Mutations in a minibinder against an SRPBCC family protein

The binder covers a patch of β-strands, the neighbouring loops and the N-terminal segment of its target, an SRPBCC family protein from Planctomycetota. This surface is largely nonpolar, with several polar and charged side chains, and the 80-residue binder meets it mainly through helices 3 and 4.

Target sequence: MSIPTQVRPSGFNDHVFDYSCTIDRPWKTVWSWLLEPDTFVKGQFWPFRVEFLDTPTEDGPVARGFDVGTLNAHHGPFMNFCGVITRVEVGESEAVRDLEYAYGAYAVAFRLIRPSLLRIRVVGEDEHRCRVDVRVESYVRSWFGGIWTLAQRCFWPSFGRMIRRALRVRPGAD

Starting binder: MKTIDEIIEEYEKTGDPKKLLKDLKKALKAYAKEQDKNSKELRFLSKYKDIFISGFNNSPDEEQGVEGLIFLAKLLKALQ

The predicted pose of the binder on its target:
């Protein structure tokens, strides 16, 4: 069973936002932390919260964590981001996860911002350092793109701070 | 009380998306009465209900809106 995902509506433009931060930890440490069940529940910056549901399938194993098929729900004011993990690739020095948003997902209003993709990539830069890249794709009402860019520019640095804070205080990490 | 399979089968026979929505809302309310109010499953169903009902009511593409309702029905069935 596949989830119906976003399609660009008339009067909307493609919108892309990219964020990057450097973490002074090995890429595997950061990736492992991202895979933990409670990371997005406990580490989220209030008032935002992301949850993932261990997702039963009709005939397959339960999808968990970053497994392809795991459902998500994103909580926060004036938004409903829900989607499914559609891609997970783990390489020798990097890993990537794609979350595709459901057709009805929105930020602010359904007729203003319709998010379509959240990509998180963790790229090893050396033995003790990695970069976390975030890409957000959306369809945005043609005159509203600048506001959506500003909102994301204000939000995403808090994600980098959350990662650094969480990995600094966790016992035995790396 | 209709099962999720009966709701889907009835839609497949009648092609009536408003009836599908009505029956699905009723099934969701029945599920919610049986669950702990702090249930993670109920929170997820509530979020997906919001987006797919909103998408159905606001979409010019009725077929895509119906696909969302069918997905919501199948999700409810999987969580029962």
């Amino acid at each position: 069973m596949s989830i119906p995902t976003q399609v660009r509506p008339s009067g909307f433009n493609d919108h892309v936002f990219d964020y990057s931060c450097t973490i002074d930890r090995p890429w595997k440490t950061v990736w492992s932390w991202l895979l933990e069940p409670d990371t997005f529940v406990k580490g989220q910056f209030w008032p935002f919260r992301v949850e993932f549901l261990d997702t039963p399938t009709e005939d397959g194993p339960v999808a968990r964590g970053f497994d392809v098929g795991t459902l998500n729900a994103h909580h926060g004011p004036f938004m409903n981001f829900c989607g499914v993990i559609t891609r997970v690739e783990v390489g020798e020095s990097e890993a990537v996860r794609d979350l595709e948003y459901a057709y009805g997902a929105y930020a602010v209003a359904f007729r203003l911002i319709r998010p379509s993709l959240l990509r998180i990539r963790v790229v090893g830069e050396d033995e003790h350092r990695c970069r976390v890249d975030v890409r957000v794709e959306s369809y945005v009402r043609s005159w509203f793109g600048g506001i959506w860019t500003l909102a994301q520019r204000c939000f995403w640095p808090s994600f980098g701070r959350m990662i650094r804070r969480a990995l600094r205080v966790r016992p035995g990490a790396d | 009380m209709k099962t999720i399979d009966e709701i889907i089968e009835e839609y497949e026979k009648t092609g009536d998306p408003k009836k599908l929505l009505k029956d699905l809302k009723k099934a969701l309310k029945a599920y919610a009465k049986e669950q702990d109010k702090n249930s993670k499953e109920l929170r997820f169903l509530s979020k997906y209900k919001d987006i797919f009902i909103s998408g159905f009511n606001n979409s010019p593409d009725e077929e895509q809106g119906v696909e969302g309702l069918i997905f919501l029905a199948k999700l409810l069935k999987a969580l029962q």

All structures and binding effects described here are computational predictions, and none comes from experiment. Each trial mutates the reference, the best design so far, and is compared with it.

Trial 1. F44K+N58D+F71L alters the starting binder, whose Phe44 lies across target strand residues including Leu53 and Leu71. Binder Asn58 touches target Phe110, and Phe71 covers target Met1 to Pro4 and Leu71. The variant ranks far lower. No reliable pose emerges, so the loss of two aromatic rings is only a plausible cause.

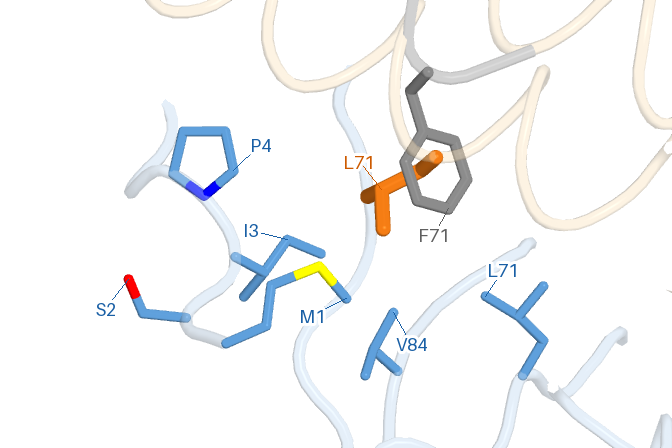
F71L, with the old side chain in gray, the new one in orange, and target residues Met1 to Pro4, Leu71 and Val84 in blue. In every panel, a dashed line is a polar contact in that particular model; only those that persist from model to model count as bonds in the text.

Trial 2. F44S+D50H+S54W replaces binder Phe44 along with Asp50, which hydrogen-bonds to target Asn80 and Tyr106, and Ser54, which grazes target Phe110. The modelled interaction gets weaker. Ser44 bonds to target Glu51 and touches Leu53, His50 keeps only the Tyr106 bond, and Trp54 scarcely reaches target Arg114. Reduced strand coverage and the lost Asn80 bond may both contribute.

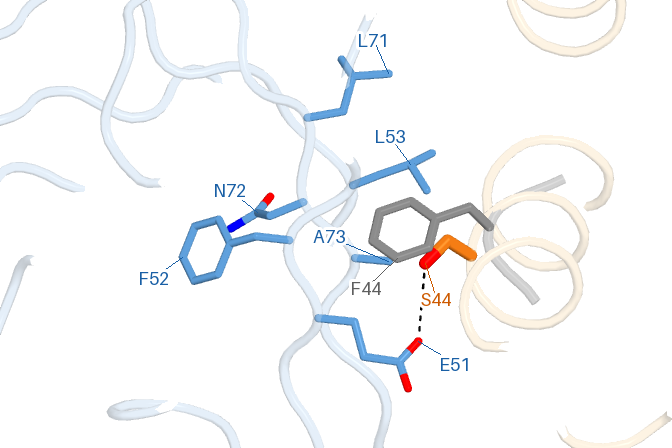
F44S beside target Glu51, Leu53, Leu71 and Ala73.

Trial 3. F44E+I51T changes binder Phe44, on the strands, and Ile51, which rests against target Asn80, Cys82, Gly104 and Ala105. The ranking is essentially unchanged, and the reference stays. Glu44 touches target Leu53 but sits near the like-charged Glu51. New bonds may compensate: Thr51 hydrogen-bonds to target Asn80, and binder Glu62 pairs with target Arg114.

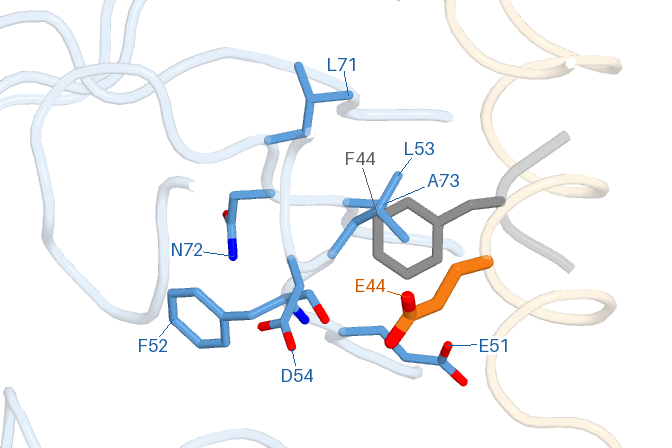
F44E among target Glu51 to Asp54 and Leu71 to Ala73.

Trial 4. E41I+F71V+L75F involves binder Glu41, just within reach of target Leu53; Phe71, on the target's N-terminal segment; and Leu75, against target Leu71. This design ranks much lower and cannot be placed with confidence. Valine may be too short to span the surface that the ring covers.

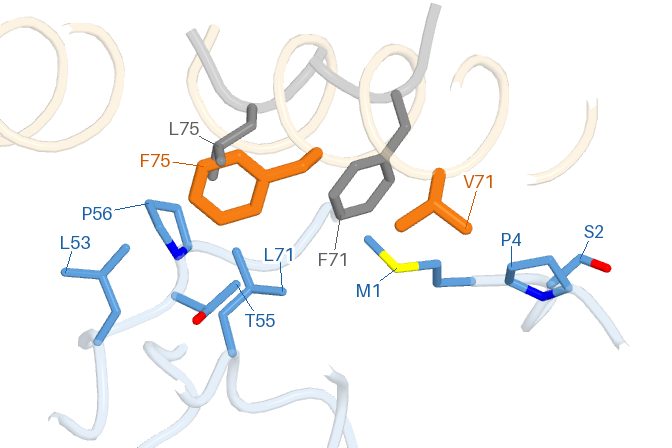
F71V+L75F near target Met1, Pro4, Leu53 and Leu71.

Trial 5. E41I+D50W puts nonpolar side chains in place of binder Glu41, near target Leu53, and Asp50, the partner of target Asn80 and Tyr106. A weaker modelled interaction results. In a shifted pose, Ile41 meets target Pro56, Trp50 only brushes Asn80, and binder Lys40 loses its bond to the target Phe52 backbone. The missing hydrogen bonds are a likely cost.

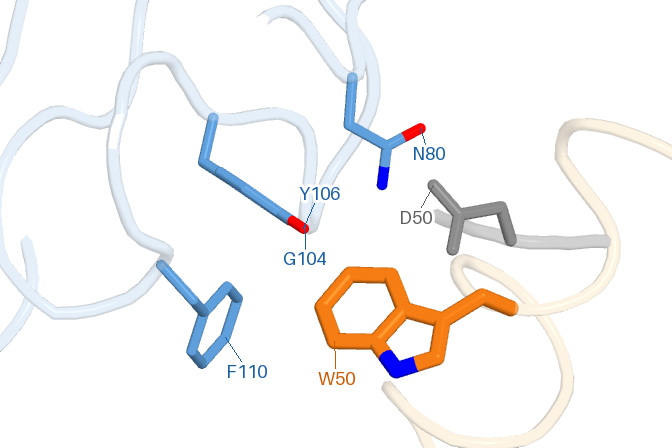
D50W with target Asn80, Gly104, Tyr106 and Phe110.

Trial 6. N58D+Q64K changes binder Asn58, against target Phe110, and Gln64, which bonds to the target Thr5 backbone and touches Val7 and Tyr103. The design ranks higher and becomes the reference. Asp58 adds a salt bridge to target Arg111, while Lys64 keeps glutamine's contacts and also reaches target Pro4. Either the charge pairing or the extra packing could explain the gain.

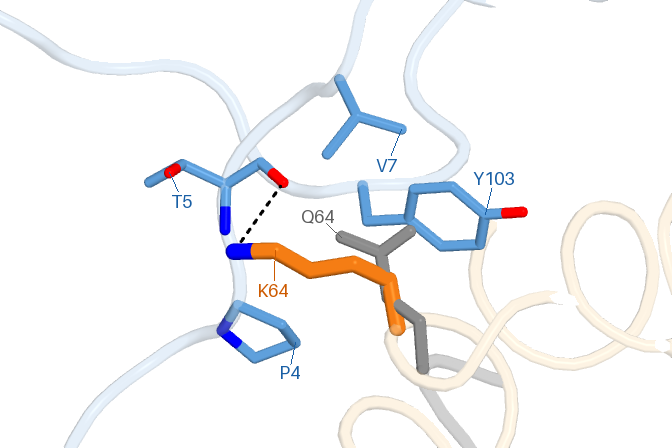
Q64K beside target Pro4, Thr5, Val7 and Tyr103.

Trial 7. D50S+D58F+E67V replaces three binder carboxylates: Asp50, bonded to target Asn80 and Tyr106; Asp58, paired with target Arg111; and Glu67, against target Pro4. The modelled interaction weakens. The pose moves, leaving Ser50 on target His75, Phe58 on target Tyr103 and Gly104, and Val67 still on Pro4. The lost polar links may have helped to position helix 3.

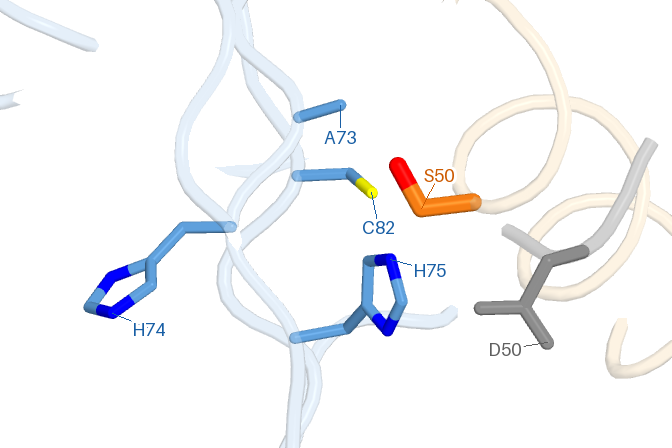
D50S near target Ala73 to His75 and Cys82, with the old binder laid onto the new pose.

Trial 8. D50Q+E67L+K74Y revisits binder Asp50 and Glu67, with the same target partners, and includes Lys74, which touches target Met1. The result ranks far below the reference. Without a dependable pose, no contacts are available to explain why.

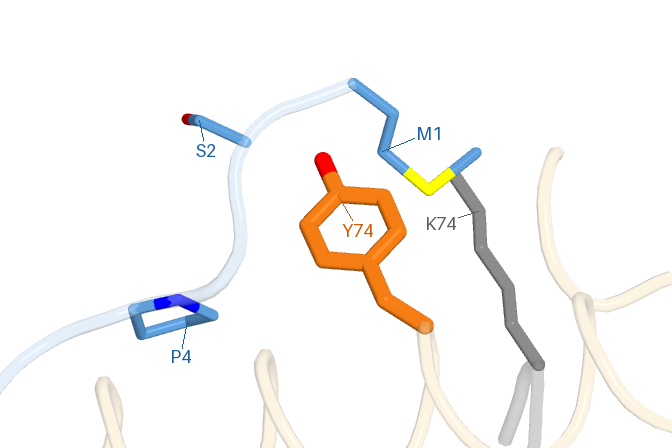
K74Y near target Met1, Ser2 and Pro4.

Trial 9. I51H+D58Y+G65Y changes binder Ile51, by target Cys82 and Gly104; Asp58, on target Phe110 and Arg111; and Gly65, which skims target Tyr103. The modelled interaction gets stronger, and all three mutations carry forward. His51 retains isoleucine's contacts, reaches target Phe81 and bonds to the Cys82 backbone. Tyr58 lies against Arg111 without the salt bridge, and Tyr65 remains marginal. A fuller fit at position 51 may help, though its effect is not isolated.

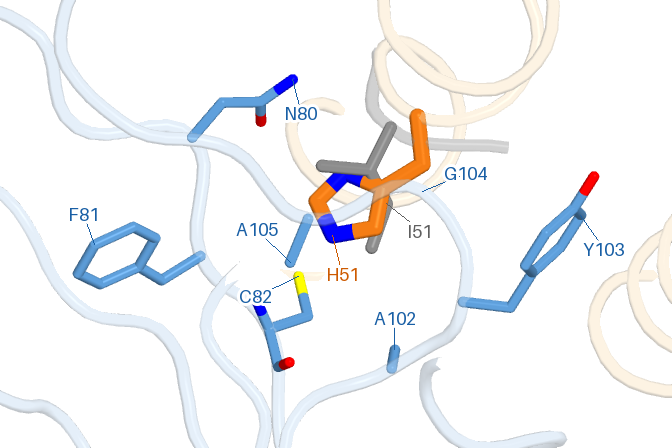
I51H among target Asn80 to Cys82 and Ala102 to Ala105.

Trial 10. R43G+K64L+F71Y affects binder Arg43, paired with target Glu51 near Arg49; Lys64, bonded to the target Thr5 backbone; and Phe71, on the target's N-terminus and Leu71. The variant ranks lower. Gly43 makes no lasting contact, Leu64 keeps its packing but cannot form the side-chain hydrogen bond, and Tyr71 exchanges target Leu71 for Pro4. Losing the two polar links probably matters, and glycine may also loosen the helix.

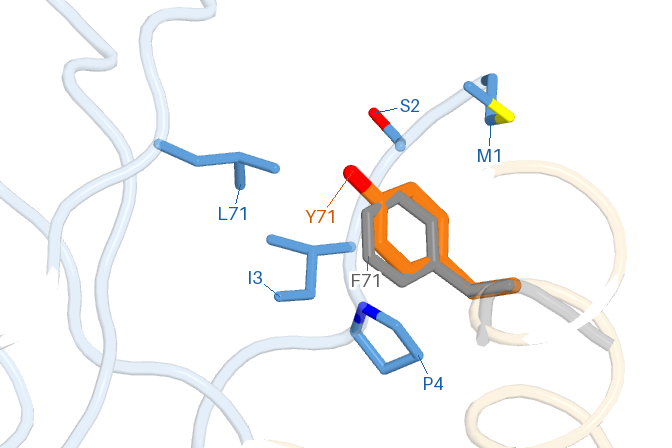
F71Y with target Met1 to Pro4 and Leu71.

Trial 11. R43K+K64Y again replaces binder Arg43 and Lys64, the partners of target Glu51 and Thr5. The modelled interaction becomes much weaker. The binder adopts a different pose, with Tyr64 against target Phe110 and Arg114 and Lys43 lacking a steady partner. Keeping a positive charge at position 43 appears insufficient to hold the original arrangement in this combination.

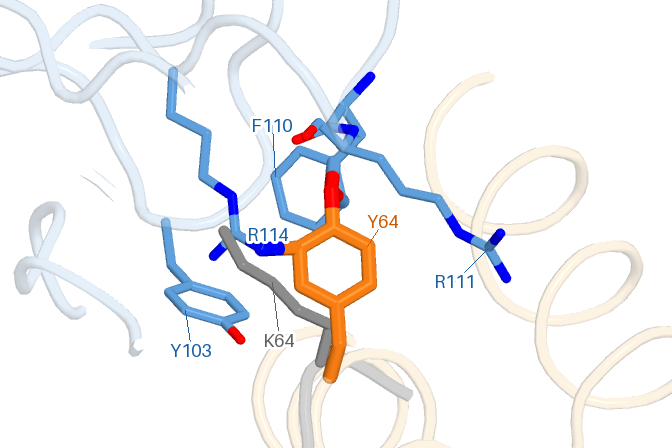
K64Y near target Tyr103, Phe110, Arg111 and Arg114, with the old binder laid onto the new pose.

Trial 12. E41W+S54W+E67W places tryptophans where the binder touches target Leu53, Tyr106 and Pro4, respectively. The design ranks far lower. Its pose is uncertain, and crowding by three bulky rings is one possible reason.

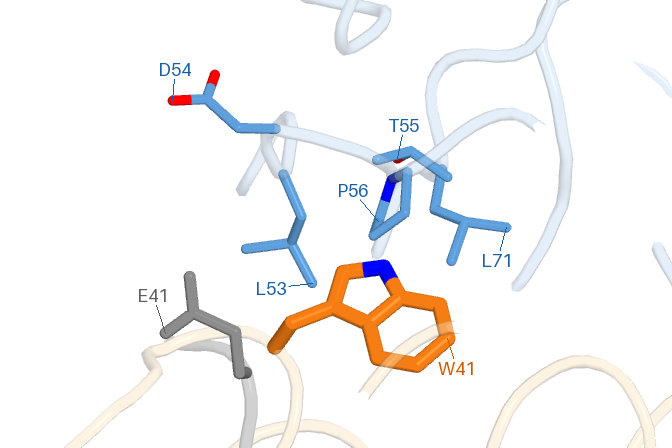
E41W near target Leu53 to Pro56 and Leu71.

Trial 13. F44V+K74D changes binder Phe44, now on target Leu53, Leu71, Asn72 and Cys82, and Lys74, on target Met1. Here the modelled interaction is weaker. Val44 reaches only Leu53, whereas Asp74 still touches Met1. Binder Tyr48 gains bonds to the target backbone, but these apparently do not offset the smaller side chain, the charge reversal or both.

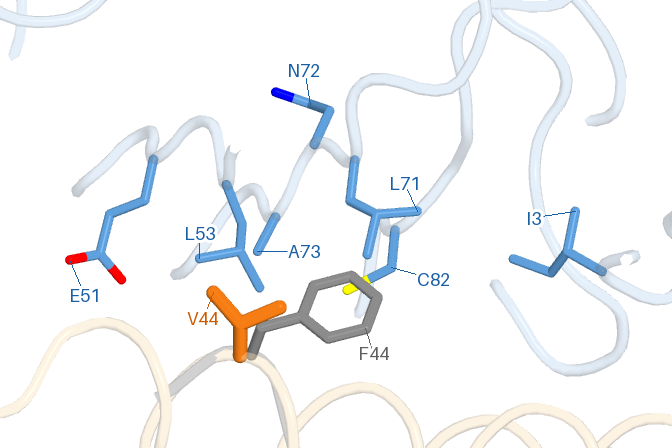
F44V beside target Leu53, Leu71, Asn72 and Cys82.

Trial 14. K64Y+G68T alters binder Lys64, which contacts target Thr5, Val7 and Tyr103, and Gly68, which lightly touches target Pro4. The pair ranks much lower. Tyr64 lies on target Gln6, Val7 and Tyr103 without the Thr5 bond, and Thr68 meets Pro4 and Tyr103. Binder Ser59 and Asp61 lose links to target Pro9 and Tyr103, suggesting that the added bulk displaces the binder's loop.

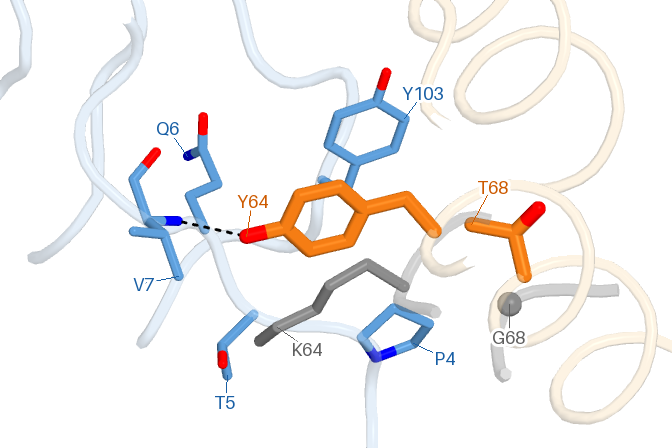
K64Y+G68T with target Pro4 to Val7 and Tyr103.

Trial 15. Y48W+H51M replaces binder Tyr48, against target Ile3 and Cys82, and His51, bonded to the Cys82 backbone. Ranking higher, this design becomes the reference. Trp48 extends the packing to target Leu71, Gly83 and Ala102. Met51 gives up the hydrogen bond but still touches target Asn80, Cys82, Gly104 and Ala105. Broader nonpolar contact is the likely benefit, although neither mutation is tested alone.

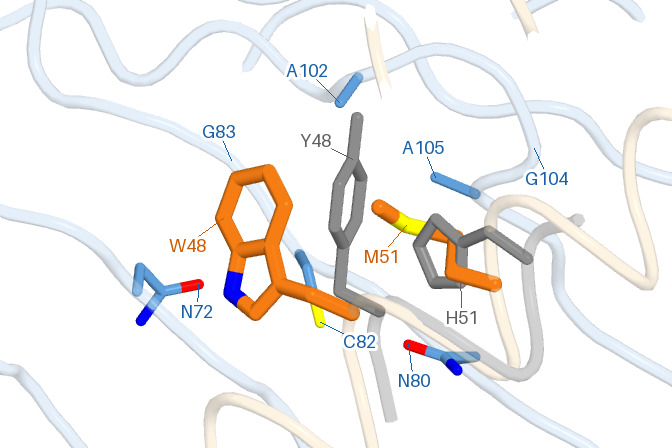
Y48W+H51M among target Asn80, Cys82, Gly83, Ala102 and Gly104.

Trial 16. M51P+Y58S changes binder Met51, by target Cys82 and Ala105, and Tyr58, against target Phe110 and Arg111. The modelled interaction gets far weaker. Pro51 no longer reaches Ala105, and Ser58 trades the ring's packing for a hydrogen bond to target Arg114. Proline probably strains helix 3, compounding the lost contact.

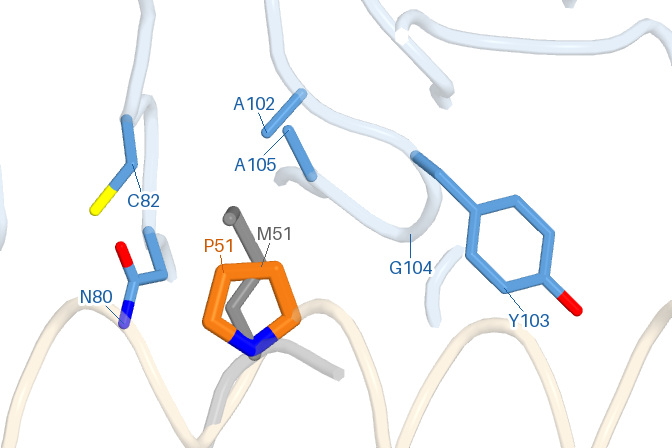
M51P beside target Asn80, Cys82, Gly104 and Ala105.

The best design is that of trial 15. It carries Y48W+I51M+N58Y+Q64K+G65Y, ranks far higher than the starting binder and has a confidently predicted interface.

Final binder: MKTIDEIIEEYEKTGDPKKLLKDLKKALKAYAKEQDKNSKELRFLSKWKDMFISGFNYSPDEEKYVEGLIFLAKLLKALQ

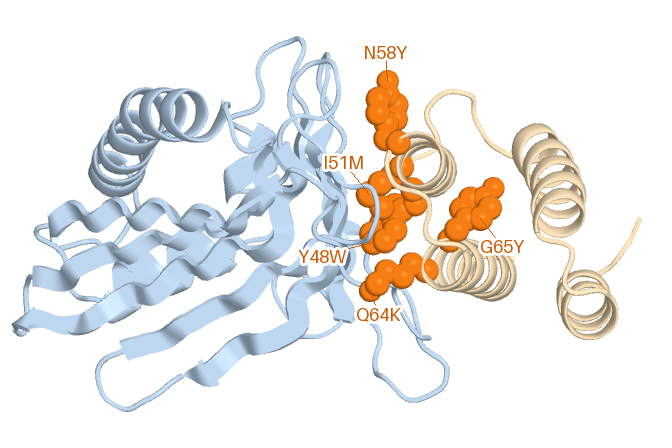
The final complex, with the target in pale blue, the binder in pale orange and side chains that differ from the start as orange spheres.

Against this target, the predictions favor large nonpolar side chains at the centre of the interface: binder Phe44 on the strands, Trp48 by target Ile3 and Cys82, Met51 by target Gly104 and Ala105, and Phe71 on the target's N-terminal segment. Binder position 51 also accommodates isoleucine or histidine, and Glu44 is tolerated together with Thr51.

Around that centre, they favor binder Lys64 bonding to the target Thr5 backbone, Arg43 pairing with target Glu51, and a tyrosine or aspartate at position 58 that engages target Arg111. Binder Asp50 seems worth keeping, since every variant replacing it ranks lower, although the final contacts do not show why. The predictions disfavor proline within helix 3, tyrosine at binder position 64, serine or valine at 44, smaller side chains at 71 and several tryptophans at the rim. Because every trial combines mutations, these preferences for individual positions remain inferences.